# A nanobody against a Paenibacillus thioredoxin domain

The surface we are looking at belongs to a thioredoxin domain-containing protein from Paenibacillus. Part of it is helical, with proline and methionines set among polar side chains, and the rest is made of loops. A nanobody covered both parts.

The target sequence: MKEMNQQELLEALERKGEPLVVFFYTPLCGTCKAARRMLEVAEHLLPKELLIAAGNVNMLPMLVNTYRISSVPALLVAPADRSKAPHIYYSMGSVERVLDYIRSVTS

The starting nanobody: QLQLVESGGGLVQPGGSLRLSCEASGFTFSSDVMAWYRQAPGKQRELVAFIIVDGGTYYADSVKGRFTISRDNAKNTVYLQMNSLRPEDTAIYYCAKLSLSPSYRIYLYWGKGTPVTVSS

Modelled complex:
């Protein structure tokens, strides 16, 4: 999982042809730490070439605005076909749920 | 009590300039993401600019190069310098604070707005 800044994430979201996962968090958020661990486990069960990024929402106001991120932790899953809207998930209670979110969009 | 009070709006000719101010009270100003939004009649409120805690600035494409957001922490004030104004910039301009609730919900706290009219 790669920490990315706002410019890097905006560029990655504009690129077509490959799916993208973005994890939104804030420091000192306990539920964010739990969700991060579940996503890290899920990452080992996903294709190695899948880009999984993370970012602190206090440094990402343009993404928060554009995608209407309403709370943290949040998981944005963008399909390779960028004409389709990304899916945004807020309930990351298990590794299996995180895998389902990602696989349902990325196939 | 949190308050955001905008000022500096008015009537200006195309090509003119205005400087908007947003005075903040009731919170620690220096640690917050501050923004300007605008709403033209019959349209949705749209982003103009953000300024983040480290001083980084971000602009909507429609205003990039013409508008500048800045802050003065000593005065608890955020500014929007608007140059080369166009009729399409006519709107009510809102100052906003990007905030997190104790349950980590993200929301914008809005000021009252200041009207800007660009007309010949």

Every structure here was computed, and every outcome was a prediction drawn from those structures, with nothing measured. Numbering runs sequentially along each chain and follows no antibody scheme.

At the start, the binder's Val33 in CDR1 and Phe50, Ile52 and Tyr58 in CDR2 gathered around target Pro61. From the framework, Leu47 lay against target Met62 and Asn65, and Tyr37 hydrogen-bonded to that asparagine. CDR3 met the target's loops through Leu100, Tyr104 and Ile106.

In each round, a script made one swap in the working design, meaning the best nanobody so far.

## CDR3 and the target's loops

Round 1 made the swap L100I in CDR3, and predicted affinity was higher. Leucine had rested on target Thr26, whereas isoleucine only grazed Thr26, Val57 and Asn58, and binder Ile106 lost touch with target Val64. Those contacts did not explain the gain. Ile100 entered the working design.

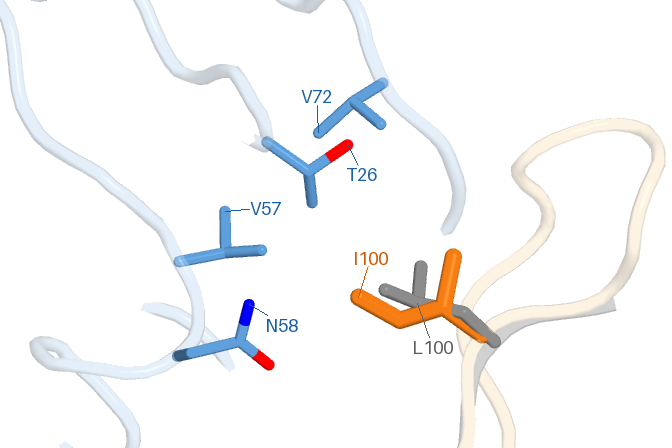
L100I beside target Thr26, Val57, Asn58 and Val72, with the old side chain gray, the new one orange and target residues blue. Dashes in these pictures mark polar contacts in a single prediction; only those that persist from model to model count as bonds in the text.

With Y104F, also in CDR3, round 2 left the nanobody far less likely to bind, by the model. Tyrosine had lain against target Cys29 and Val72, with a backbone-to-backbone hydrogen bond to Val72. The variant could not be placed reliably. Only a hydroxyl had gone, so polarity may have mattered, although no hydrogen bond from that group to the target had appeared. Tyr104 stayed.

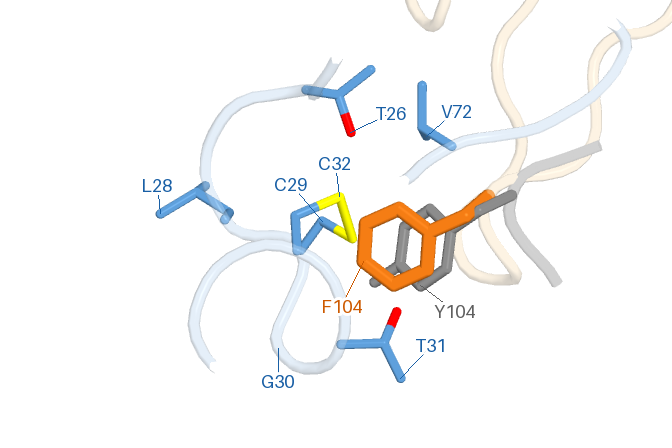
Y104F, laid onto the earlier design's pose, near target Cys29, Thr31 and Val72.

## CDR1 and CDR2 around the helical patch

Round 3 brought D32S in CDR1, and predicted affinity rose. Neither residue kept a steady contact with the target. Removing a negative charge may have acted indirectly, perhaps through the loop's shape, but the contacts gave no answer. Ser32 was carried forward.

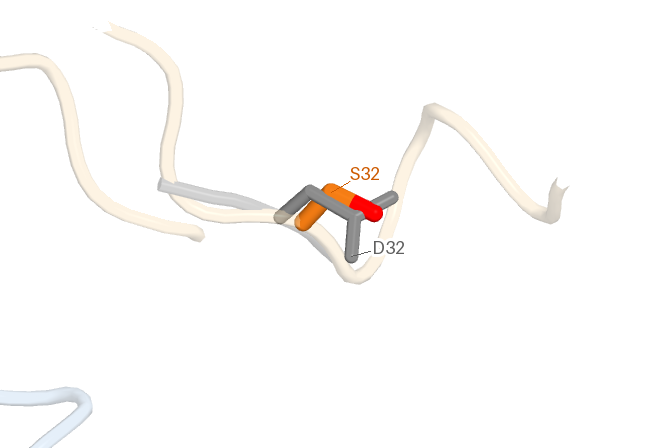
D32S, with no target residue close enough to be drawn.

In round 4, Y58I in CDR2 left predicted affinity about the same. Tyrosine had touched target Gln6, Pro61 and Met62. Isoleucine kept Gln6 and Met62, while binder Phe50 lost Met62. The aromatic ring thus seemed dispensable, but the swap offered no gain and was not kept.

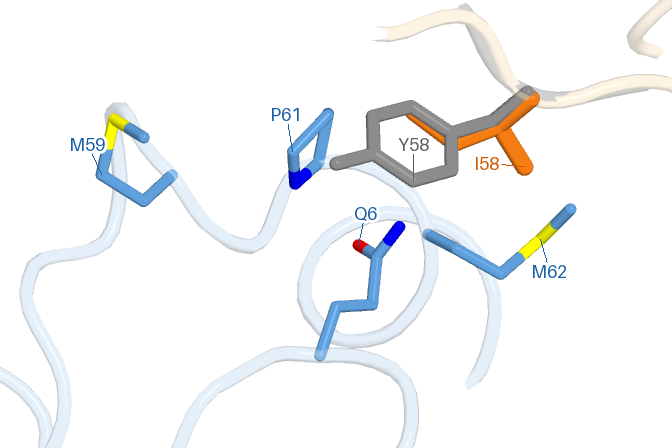
Y58I beside target Gln6, Met59, Pro61 and Met62.

Predicted affinity was far lower after round 5, V33D in CDR1. Valine by then sat against target Asn58 as well as Pro61, and with aspartate the model found no convincing complex. A charge is costly to shield from water, and proline's nonpolar ring probably offered nothing in return. Val33 remained.

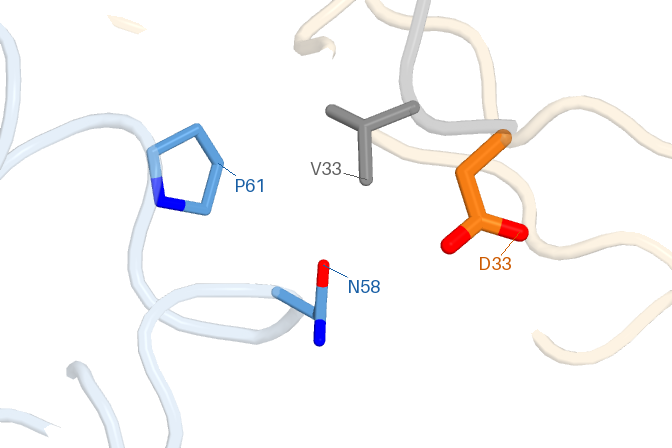
V33D beside target Asn58 and Pro61.

## Around target Asn58 and Gln6

Round 6 tried I100Y in CDR3, with predicted affinity essentially unchanged. Tyrosine pressed against target Thr26, Val57 and Asn58, which isoleucine had only brushed, and hydrogen-bonded to Asn58. Meanwhile, binder Ile106 traded target Val57 for Val64. Notice that closer contact brought no net benefit, so the working design kept Ile100.

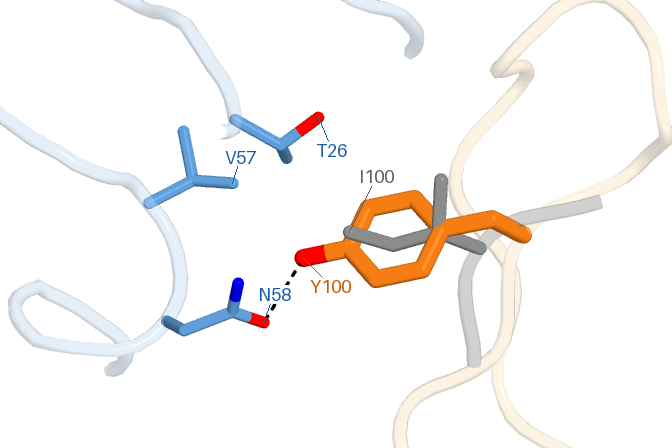
I100Y with target Thr26, Val57 and Asn58.

V33P, in round 7, made binding much less likely by the model. Proline still reached target Asn58 but lost valine's contact with Pro61, suggesting that a nonpolar side chain also needed the right shape. Proline may have strained the CDR1 backbone too. The swap was dropped.

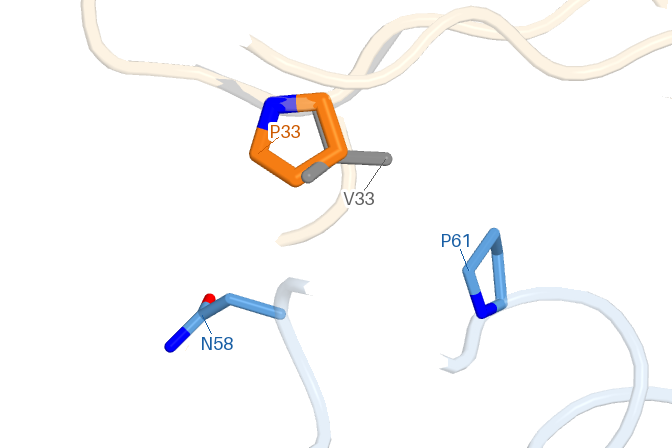
V33P with target Asn58 and Pro61.

Round 8 put Y58S into CDR2 and gave higher predicted affinity. Serine gave up tyrosine's contact with target Pro61, stayed against Met62, and formed a hydrogen bond to Gln6, which the ring had simply leaned on. Since isoleucine had also shed the ring without benefit, that bond was a plausible source of the gain. Ser58 joined Ile100 and Ser32 in the working design.

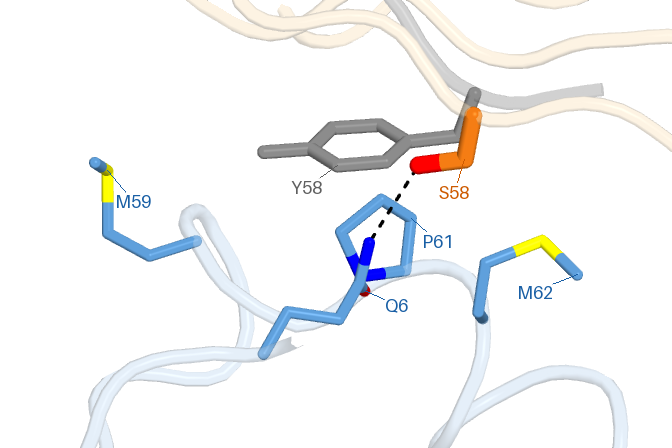
Y58S with target Gln6, Met59, Pro61 and Met62.

## The surface around target Pro61

Round 9 repeated V33D, now alongside Ser58, and predicted affinity again fell steeply. Where valine had fitted against target Asn58 and Pro61, aspartate yielded no dependable arrangement. The change in CDR2 had apparently done nothing to accommodate a charge here, and valine stayed.

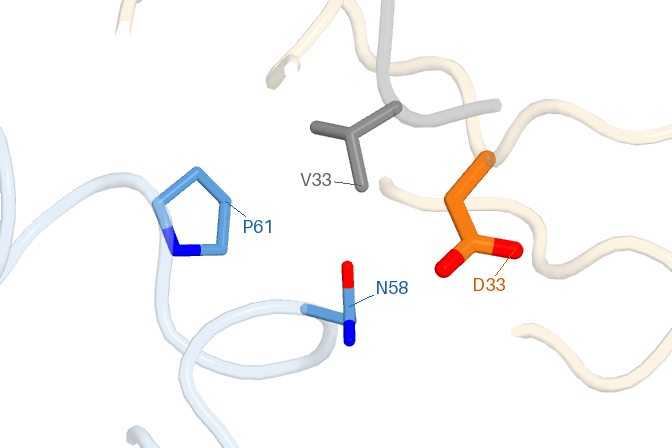
V33D near target Asn58 and Pro61.

Next came V33S in round 10, with much lower predicted affinity. Serine hydrogen-bonded to the backbone of target Asn58 but lost valine's packing on Asn58 and Pro61. Binder Phe50 also came away from target Met62 and Asn65. The new bond seemed a poor exchange for that fit, and the swap was set aside.

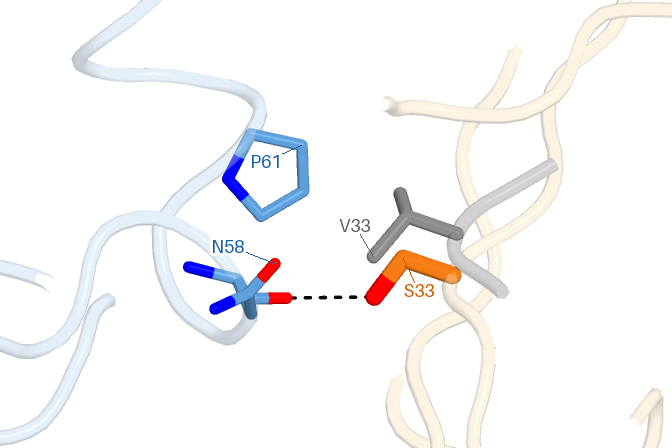
V33S near target Asn58 and Pro61.

By the model, F50I in CDR2 made the round 11 variant far less likely to bind. Phenylalanine had spanned target Pro61, Met62 and Asn65, while isoleucine fell short of Asn65. The broad, flat ring probably covered this helical surface in a way that a smaller, branched side chain could not. Phe50 was retained.

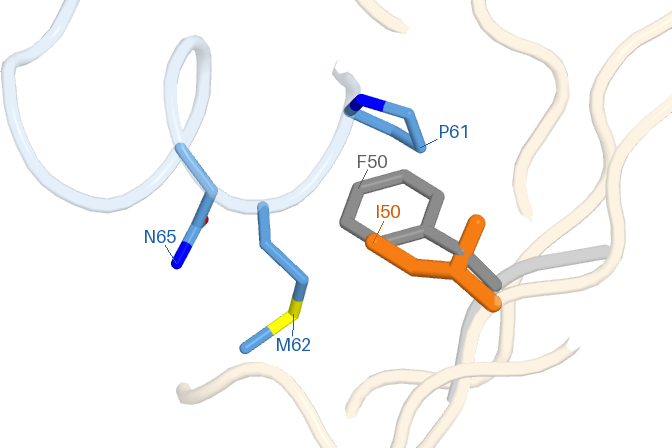
F50I beside target Pro61, Met62 and Asn65.

## Across the helices and neighboring loops

Round 12, I100H in CDR3, lowered predicted affinity sharply. Isoleucine's light touches on target Thr26, Val57 and Asn58 gave way to a hydrogen bond with Asn58. Tyrosine had bonded to that residue without penalty, but had also packed against its surroundings. Histidine may have lacked that compensation, and it was not adopted.

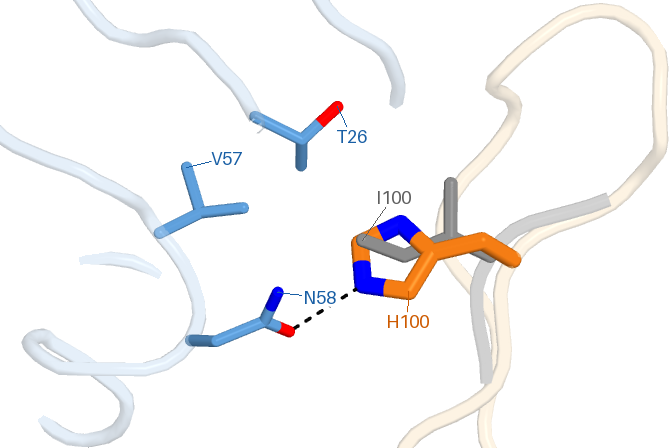
I100H beside target Thr26, Val57 and Asn58.

After F50R in round 13, the model rated binding far less likely. The CDR2 ring had covered target Pro61, Met62 and Asn65, and with arginine no trustworthy placement emerged. A flexible, charged side chain presumably suited this largely nonpolar spot poorly. The working design was unchanged.

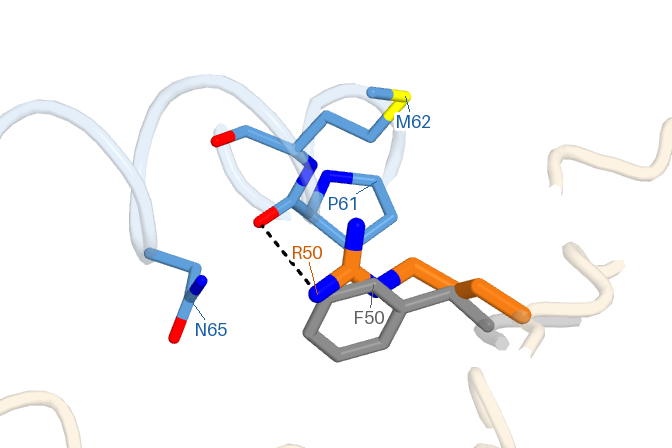
F50R with target Pro61, Met62 and Asn65.

Round 14 introduced I106Y in CDR3, and predicted affinity was far lower. Isoleucine had nestled among target Val57, Ile69, Ser70 and Ser71, its backbone hydrogen-bonded to that of Ser70. The variant's position was uncertain, so we can only infer that tyrosine was too bulky for the space. Ile106 stayed.

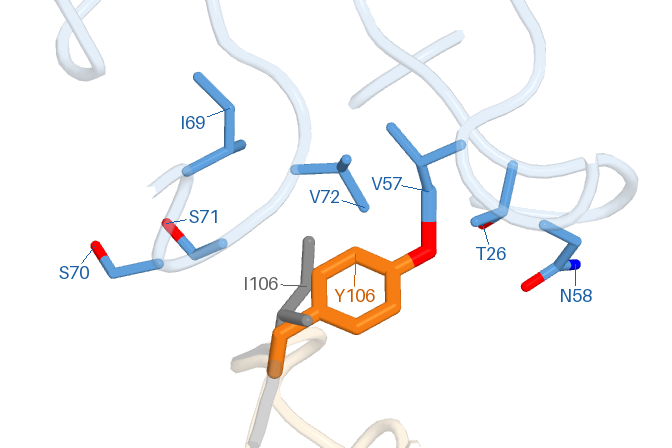
I106Y among target residues including Val57, Ile69, Ser70 and Ser71.

## From target Asn58 to Pro61

V33N in CDR1 gave lower predicted affinity in round 15. Like serine, asparagine exchanged valine's packing for a hydrogen bond to the backbone of target Asn58, and binder Phe50 lost target Met62 and Asn65. The contacts did not show why the penalty was milder, but they again pointed to the value of valine's fit against target Pro61. Valine was kept.

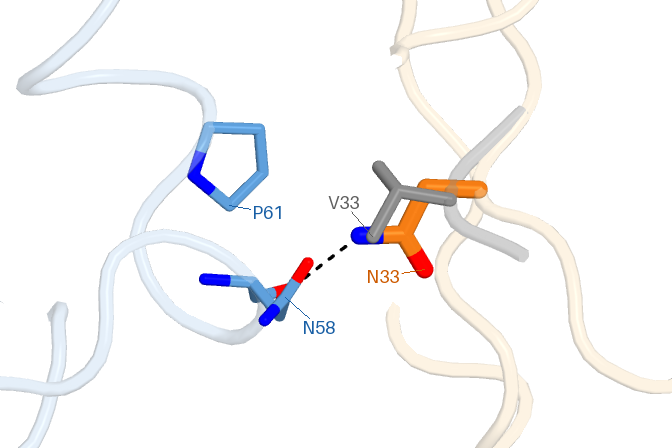
V33N beside target Asn58 and Pro61.

In round 16, I52L in CDR2 made the nanobody less likely to bind, by the model. Leucine held on to target Pro61 but lost Met59, and binder Val33 slipped off target Asn58. These side chains are isomers, so the position of the branch probably made the difference. Ile52 remained.

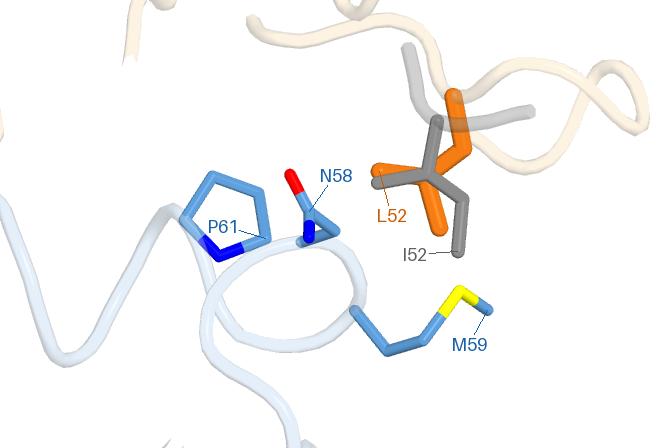
I52L beside target Asn58, Met59 and Pro61.

## The CDR3 and CDR2 contact surfaces

Predicted affinity dropped a long way with R105E, the CDR3 swap of round 17. Arginine had only skimmed target Ser70 and Ser71. Glutamate instead made a salt bridge with target Lys16 and touched Arg82 and Ser83, while binder Val33 lost target Asn58. Such different partners suggested a shifted binding arrangement, whose cost the salt bridge did not repay. The swap was discarded.

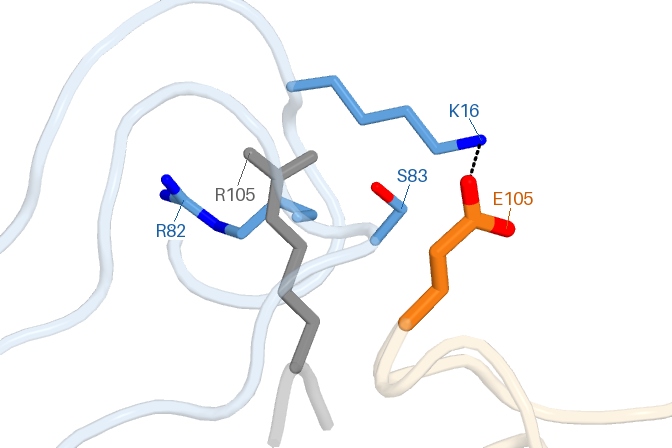
R105E, with the old binder laid onto the new pose, near target Lys16, Arg82 and Ser83.

Round 18 tested F50L in CDR2, and predicted affinity was much lower. Leucine, like isoleucine, reached target Pro61 and Met62 but missed Asn65. Binder Val33, Ile52 and Ser58 also lost target Asn58, Met59 and Met62, respectively. The ring may have helped seat its neighbors, and it stayed.

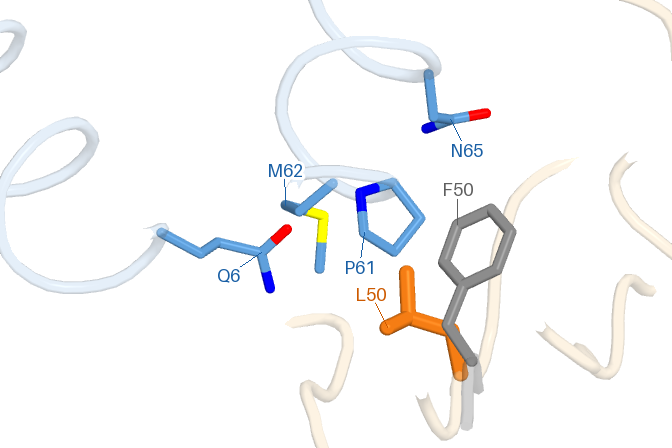
F50L with target Gln6, Pro61, Met62 and Asn65.

With Y104N in round 19, the nanobody was about as likely to bind as before, by the model. Asparagine preserved this CDR3 position's contacts with target Cys29 and Val72, including the backbone hydrogen bond. Set beside phenylalanine, which was tried in an earlier working design, this hinted that polarity mattered more than a ring. The swap was not carried forward.

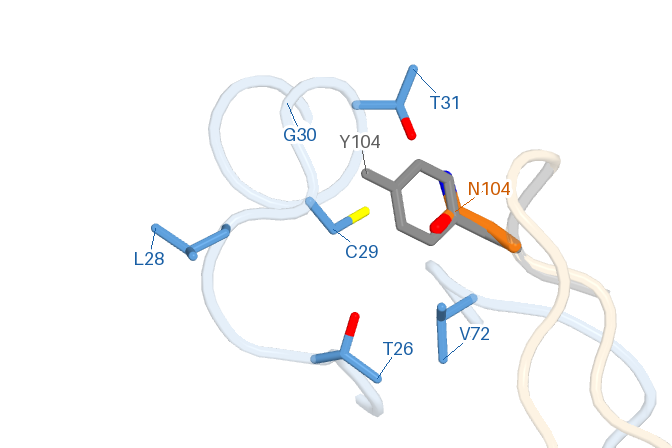
Y104N near target residues including Cys29, Thr31 and Val72.

## What this target wants from a binder

The best design combined L100I, D32S and Y58S. Its predicted affinity was far higher than that of the starting nanobody, and its interface was modelled with confidence.

Its sequence: QLQLVESGGGLVQPGGSLRLSCEASGFTFSSSVMAWYRQAPGKQRELVAFIIVDGGTSYADSVKGRFTISRDNAKNTVYLQMNSLRPEDTAIYYCAKLSISPSYRIYLYWGKGTPVTVSS

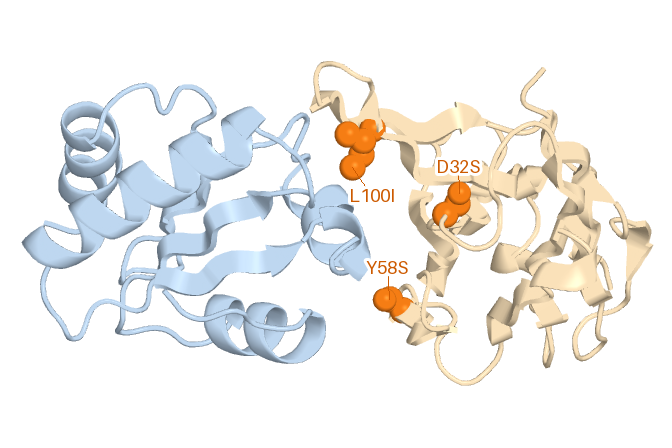
The whole final complex, with the target pale blue, the binder pale orange and the side chains that differ from the start as orange spheres.

The predictions favored a closely fitted nonpolar group around target Pro61: valine at binder position 33, phenylalanine at 50 and isoleucine at 52. Beside it, they preferred a small polar serine at 58, hydrogen-bonded to target Gln6. Binder Tyr37 and Leu47 also met target Asn65, though neither was varied.

In CDR3, the model favored Ile106 and either tyrosine or asparagine at 104, with backbone hydrogen bonds to target Ser70 and Val72, respectively. Isoleucine or tyrosine suited binder position 100. In CDR1, serine was preferred to aspartate at 32, despite having no steady target contact.

The predictions argued against polar residues or proline at binder position 33, smaller or charged side chains at 50, leucine at 52, histidine at 100, phenylalanine at 104, charge reversal at 105 and a bulky ring at 106. Above all, they favored preserving the fit around target Pro61, even where a swap offered a new hydrogen bond in exchange.